# Nanobody substitutions against a DUF2203 family protein

Target, a DUF2203 family protein from Actinomycetota: MRYWTLDEATAALPHVREAVGRIRELVEAMQSSAEPNHAQPSGNGQVPGTRSERSAELETLVGELTDQGIVVRDPARGLIDFPAQSPSGREYLLCWLDGEDAIDWWHWPDAGFAGRTPLTSPPE

Starting nanobody, numbered sequentially along the chain: DVQLVESGGGVVQPGGSLRLSCVASGYISDDYIMGWYRQAPGKEREKVAHIFPDGDTNYADSAKGRFTISRDESKNTVYLQMNSLRPEDTAAYYCRAFNLENLRLYWGQGTLVTVSS

Predicted starting complex, target first:
Amino acid sequence: MRYWTLDEATAALPHVREAVGRIRELVEAMQSSAEPNHAQPSGNGQVPGTRSERSAELETLVGELTDQGIVVRDPARGLIDFPAQSPSGREYLLCWLDGEDAIDWWHWPDAGFAGRTPLTSPPE
Amino acid sequence: DVQLVESGGGVVQPGGSLRLSCVASGYISDDYIMGWYRQAPGKEREKVAHIFPDGDTNYADSAKGRFTISRDESKNTVYLQMNSLRPEDTAAYYCRAFNLENLRLYWGQGTLVTVSS
Repeated sequence: MRYWTLDEATAALPHVREAVGRIRELVEAMQSSAEPNHAQPSGNGQVPGTRSERSAELETLVGELTDQGIVVRDPARGLIDFPAQSPSGREYLLCWLDGEDAIDWWHWPDAGFAGRTPLTSPPE
Repeated sequence: DVQLVESGGGVVQPGGSLRLSCVASGYISDDYIMGWYRQAPGKEREKVAHIFPDGDTNYADSAKGRFTISRDESKNTVYLQMNSLRPEDTAAYYCRAFNLENLRLYWGQGTLVTVSS
């Protein structure tokens, strides 16, 4: 598993933000075309192409993030974790939600988003 | 969760053929993109081929014209037919499933292909 430093995750954030924004557009478009009695391929809004083309782009975007060791926790909300290692060697997660200006939060693997702690109180 | 088990790897001479199989545990819904990836020693893992829920396929340039991905839904199995094999095709080959409903990726353990004279 690759571990991220805060500096590395911060440097990656502009690219991650762009990818997450596109993922969210694709998820929304696919949910809209799955409406009852009207599920069919369409170029809804800013998401052109067939269902297969949108699905391929979605797989590519998610795959690119996960291949770098980034966790796409909740694609629809844009919730992202970067695995990291504390000074004591414990695994923790740098946590970012789309809309946040910076990576300001962390949590232990079992705490999740609801248990986020500000990085001003860093993991040990 | 889906477990993927690859088979069919082995040693073959240049110009030969192999057929890889990937058997999925549980039911693979219509919402999966199935694919093959490979990793040669000292290189990064790379895409070889994808097959989409509607049956459309996509290939890396290195695979076009030589490799064919296919699916047998009754056996919950995805195949990679590899023809005209070359030494540079020597790699571990991995099956990957992407669930379009929850956006999770699942990997197999890999099967080794060695192309040598």

All structures and effects described here were predicted by computation, not measured, and real binding may differ.

Variant 1. The substitution p.Leu105Phe changed a CDR3 leucine that rested against target Thr66. The model indicated improved binding, and this became the running best. Phe105 lay against Glu59, Val62 and Gly63 of a target helix. Its flat ring probably suited the shallow surface left by glycine's lack of a side chain.

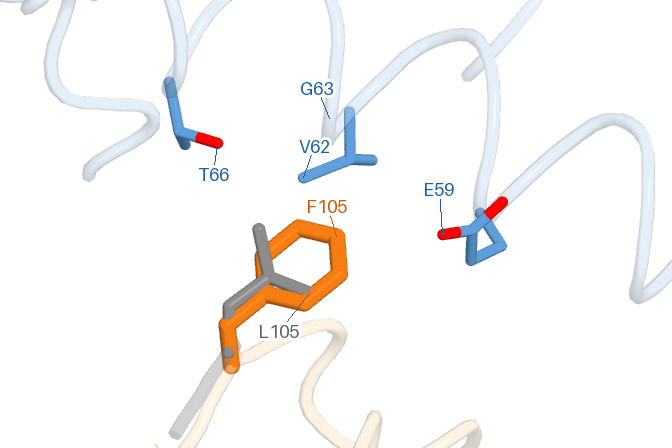
Binder p.Leu105Phe, with the old side chain gray, the new one orange, and target Glu59, Val62, Gly63 and Thr66 blue. Only one of the repeated predictions is pictured each time, with dashes for its possible hydrogen bonds; only those that persist from model to model count as bonds in the text.

Variant 2. In CDR2, p.Phe52Asp replaced a ring that touched target Ala56. Predicted affinity improved over the running best, and the substitution was carried forward. Binder Asp52 and Asp56 both gained hydrogen bonds to target Ser52, while framework Tyr37 lost its bond to target Glu59. A small polar group may have fitted better beside the serine hydroxyl.

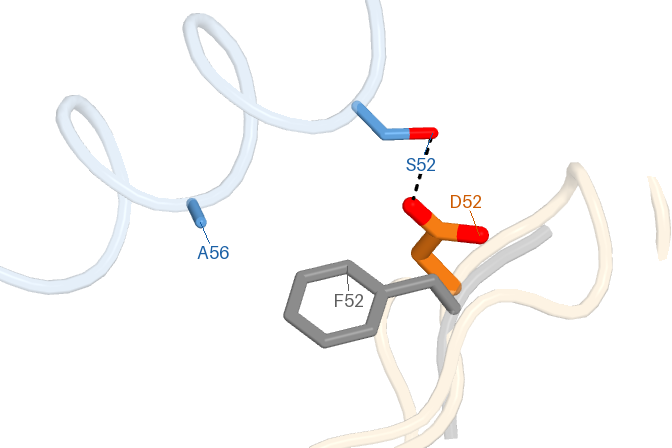
Binder p.Phe52Asp with target Ser52 and Ala56.

Variant 3. With p.Phe105Trp, a larger ring replaced the one covering target Glu59, Val62 and Gly63. The computed verdict was much worse binding, and Phe105 stayed. The complex could not be modelled reliably, so poor accommodation of the bulky indole was only a possible explanation.

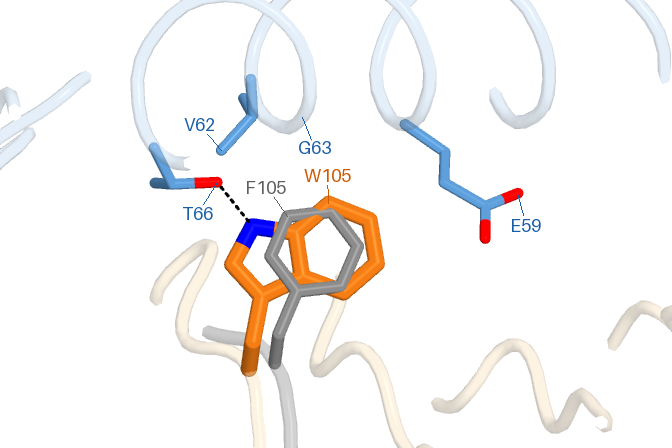
Binder p.Phe105Trp with target Glu59, Val62, Gly63 and Thr66.

Variant 4. The substitution p.Phe98Gly removed a CDR3 side chain seated against target Leu58, Glu59 and Val62. The model indicated severely impaired binding, and the variant was dropped. No dependable binding arrangement emerged. Glycine presumably gave up hydrophobic packing and may also have loosened the loop.

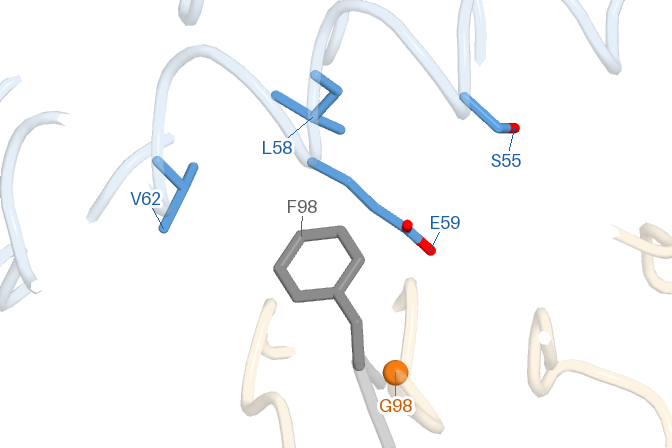
Binder p.Phe98Gly with target Ser55, Leu58, Glu59 and Val62.

Variant 5. In CDR2, p.Asp52Ile replaced an aspartate hydrogen-bonded to target Ser52. Predicted affinity declined from the running best, which kept Asp52. Isoleucine touched the serine but could not hydrogen-bond through its side chain, and binder Asp56 also lost its bond there. A new bond from binder His50 to target Glu59 apparently did not compensate.

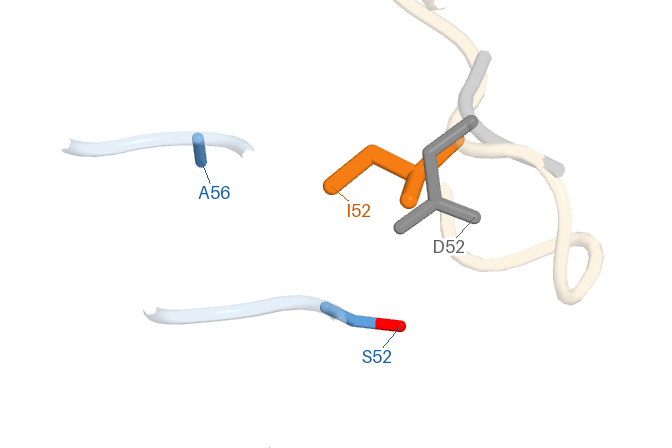
Binder p.Asp52Ile with target Ser52 and Ala56.

Variant 6. The reversion p.Phe105Leu removed the ring lying on target Glu59, Val62 and Gly63. Computed binding held about steady, and Phe105 was retained. Leucine touched target Val62 and Thr66, binder Tyr37 regained its bond to target Glu59, and binder Leu103 lost contact with Val62. These shifts may have balanced, as phenylalanine's earlier advantage was not evident in this background.

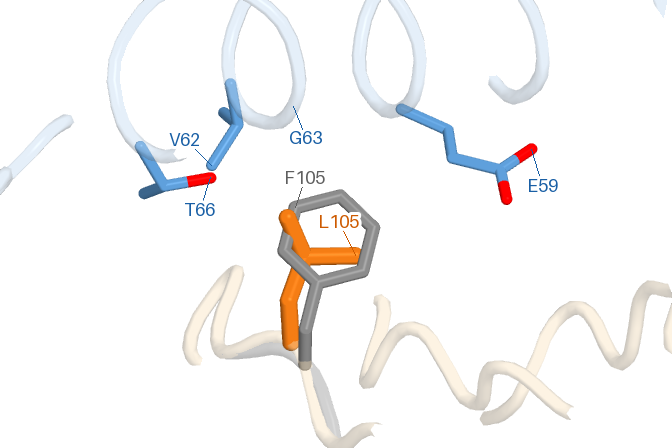
Binder p.Phe105Leu with target Glu59, Val62, Gly63 and Thr66.

Variant 7. In CDR1, p.Ile33His changed a residue in contact with target Ser55 and Glu59. The model indicated essentially unaltered binding, and Ile33 stayed. His33 hydrogen-bonded to both residues and also touched target Ala56, while binder His50 bonded to Glu59. However, binder Asp52 and Asp56 lost their bonds to target Ser52, and binder Leu103 left target Val62. One polar network seemed to have been traded for another.

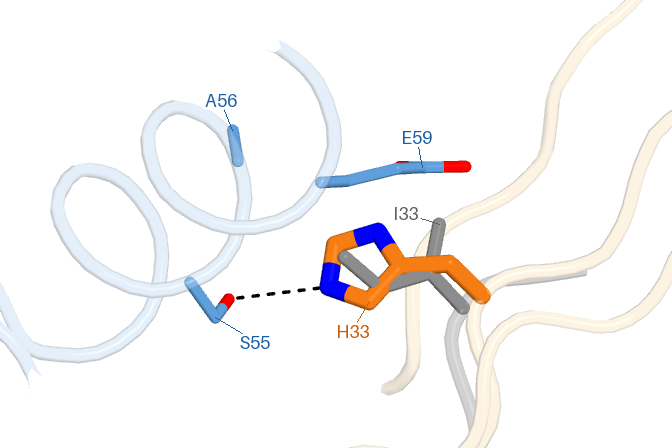
Binder p.Ile33His with target Ser55, Ala56 and Glu59.

Variant 8. With p.Phe98Ile, a branched aliphatic side chain replaced the ring against target Leu58, Glu59 and Val62. Predicted affinity fell far below the running best, which was kept. The binder could not be placed with confidence. Hydrophobicity alone appeared insufficient, suggesting that the ring's size or shape mattered.

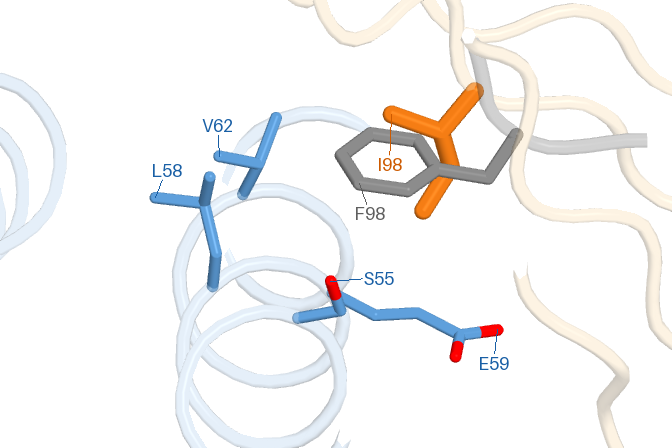
Binder p.Phe98Ile with target Ser55, Leu58, Glu59 and Val62.

Variant 9. The CDR2 substitution p.Asp56His changed a residue that both touched and hydrogen-bonded to target Ser52. The computed verdict was steady binding, and Asp56 remained. Histidine preserved both interactions, so a polar partner for the serine probably mattered more here than negative charge.

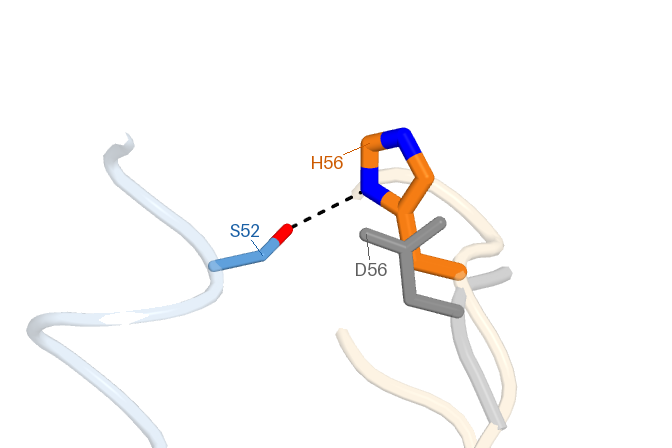
Binder p.Asp56His with target Ser52.

Variant 10. At the same position, p.Asp56Gly removed the side chain that met target Ser52. The model indicated impaired binding, and the variant was set aside. Glycine made no lasting target contact. Together with the histidine result, this suggested that reaching the serine was useful.

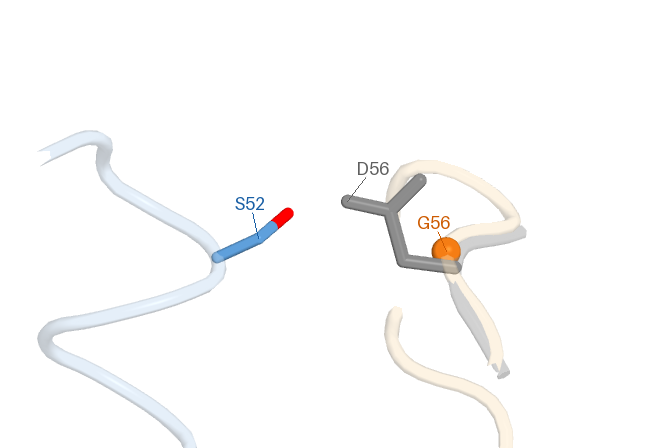
Binder p.Asp56Gly with target Ser52.

Variant 11. In CDR2, p.Asn58Lys changed a residue with no persistent target contact. Predicted affinity improved over the running best, and the substitution was carried forward. Lys58 also stayed clear of the target, but framework Lys47 gained a salt bridge to target Glu59. The benefit was probably indirect, perhaps through altered local electrostatics or side-chain positioning.

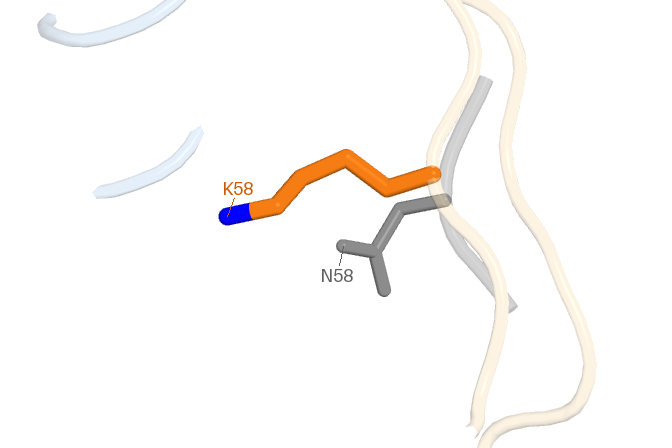
Binder p.Asn58Lys, with no target residue near enough to draw.

Variant 12. The substitution p.Phe105Tyr added a hydroxyl to the ring on target Glu59, Val62 and Gly63. Computed binding worsened sharply, and Phe105 stayed. Tyrosine kept those contacts, reached target Thr66 and hydrogen-bonded to the backbone of Glu59 and Gly63, while binder Asp54 lost contact with target Asn37. The contacts did not explain so large a decline, though burying a hydroxyl against an already hydrogen-bonded helix may have been costly.

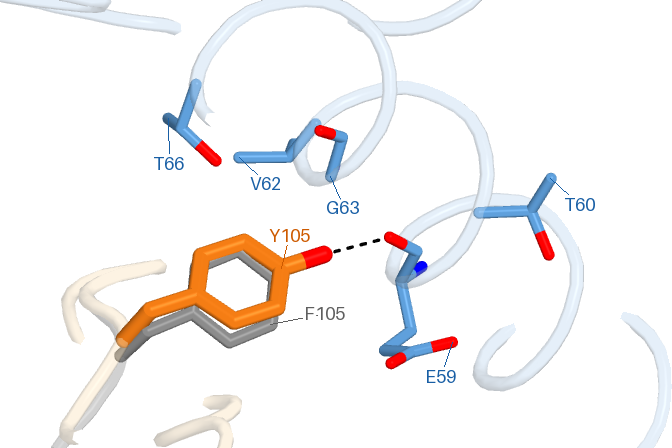
Binder p.Phe105Tyr with target Glu59, Thr60, Val62, Gly63 and Thr66.

Variant 13. With p.Asp52His, an imidazole replaced the carboxylate bonded to target Ser52. The model indicated greatly impaired binding, and Asp52 was retained. Histidine instead lay against target Ser55 and Ala56, and binder Asp56 lost both its bond and its packing with Ser52. Like phenylalanine and isoleucine, it may have been too bulky to let both positions bond to the serine.

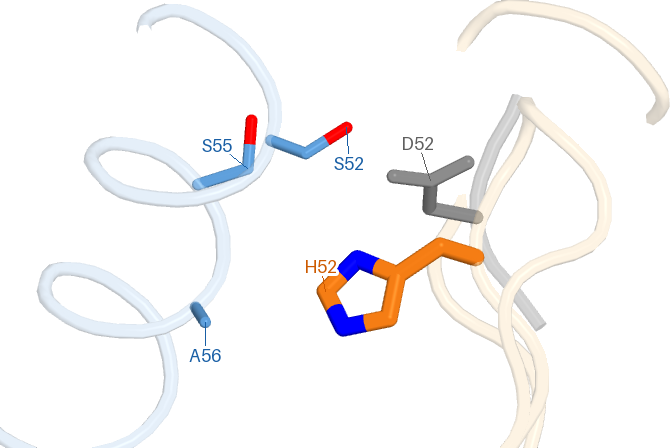
Binder p.Asp52His with target Ser52, Ser55 and Ala56.

Variant 14. In CDR1, p.Asp31Asn neutralized a residue without stable target contact. Predicted affinity showed no real departure from the running best, which was kept. Asn31 likewise made no stable contact, and binder Asp54 lost its packing against target Asn37, suggesting that this packing contributed little.

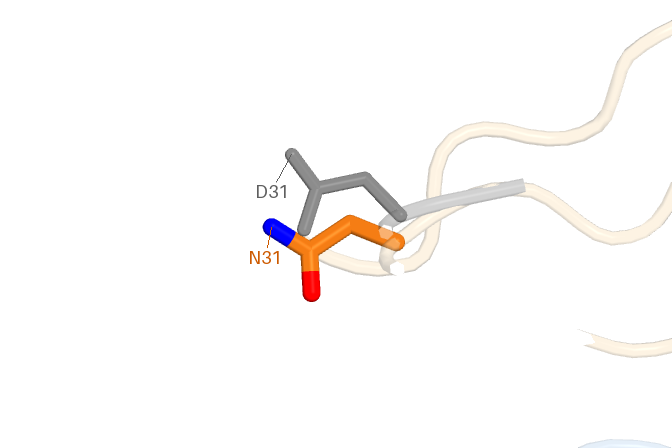
Binder p.Asp31Asn, with no target residue close enough to show.

Variant 15. The CDR3 substitution p.Asn102Thr changed another residue that did not consistently touch the target. The computed verdict was steady binding, and Asn102 remained. Threonine gained no contacts, probably because the position lay outside the binding surface.

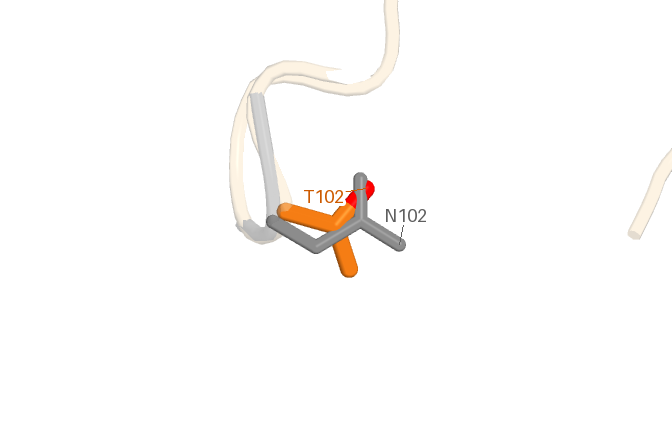
Binder p.Asn102Thr, with no target residue within drawing range.

Variant 16. The substitution p.Phe98Ile recurred, now alongside binder Lys58, replacing the ring on target Leu58, Glu59 and Val62. The model again indicated severely impaired binding, and Phe98 stayed. No reliable complex emerged, so the gain from Lys58 apparently could not offset losing the ring.

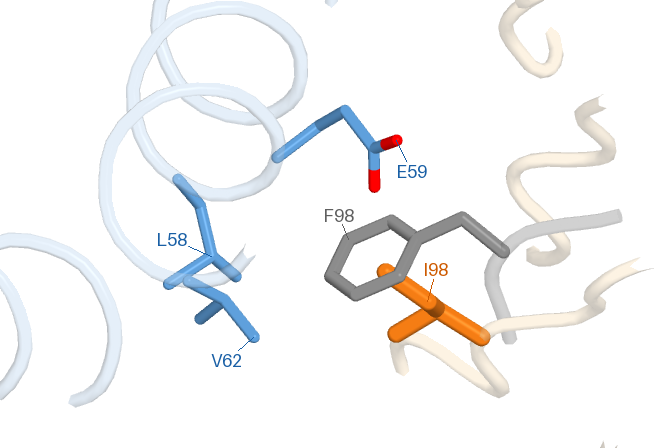
Binder p.Phe98Ile with target Leu58, Glu59 and Val62.

Variant 17. The reversion p.Phe105Leu also recurred in the Lys58 binder, replacing the ring on target Glu59, Val62 and Gly63. Predicted affinity stayed close to the running best, which was unchanged. Leucine again touched target Val62 and Thr66, and seemed an adequate nonpolar alternative.

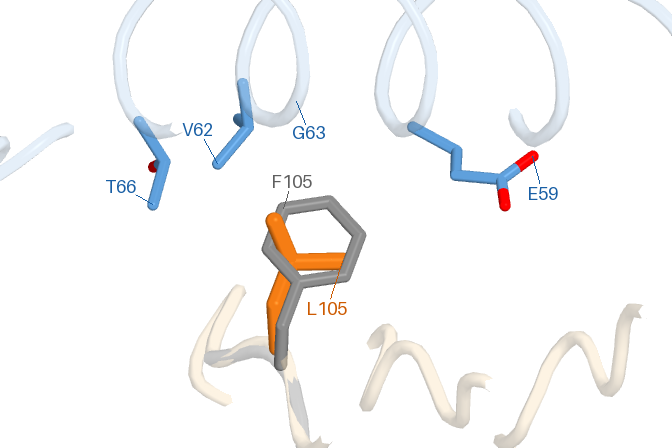
Binder p.Phe105Leu with target Glu59, Val62, Gly63 and Thr66.

The best design overall carried p.Phe52Asp/p.Asn58Lys/p.Leu105Phe: DVQLVESGGGVVQPGGSLRLSCVASGYISDDYIMGWYRQAPGKEREKVAHIDPDGDTKYADSAKGRFTISRDESKNTVYLQMNSLRPEDTAAYYCRAFNLENLRFYWGQGTLVTVSS

Its predicted binding was far better than that of the starting nanobody, although confidence in the modelled interface was moderate.

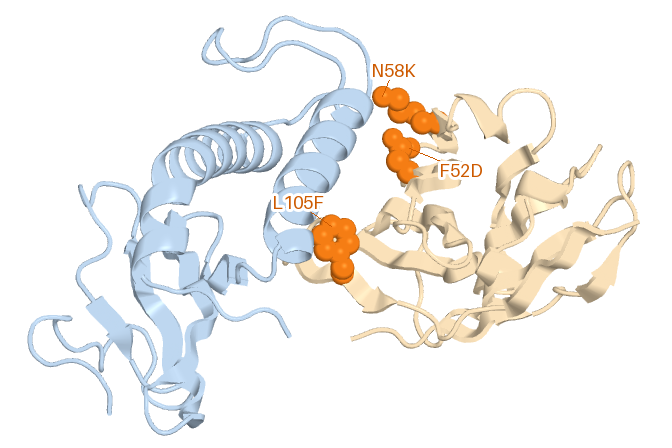
The final complex, with the target pale blue, the binder pale orange and side chains that differ from the start as orange spheres.

Against this target, the predictions favored nonpolar cover along the helix from Ser55 to Gly63. Binder position 98 needed phenylalanine among the residues tried, with glycine and isoleucine both faring far worse. Position 105 accepted phenylalanine or leucine, but not the larger, partly polar tyrosine or tryptophan. Binder Ile33, Leu100 and Leu103 completed this surface; histidine was tolerated at 33, and the two leucines were never varied.

Around target Ser52, the predictions favored a small hydrogen-bonding aspartate at binder position 52 over phenylalanine, isoleucine or histidine, and aspartate or histidine over glycine at 56. Complementary charges accompanied these contacts: binder Asp54 paired with target Arg51, and binder Arg96 and Lys47 with target Glu59, the Lys47 bridge appearing once binder position 58 was lysine. Extra hydrogen bonds alone did not ensure better predicted binding, and the changes to avoid were removing the ring at 98, enlarging the ring at 105, adding bulk at 52 and stripping the side chain from 56.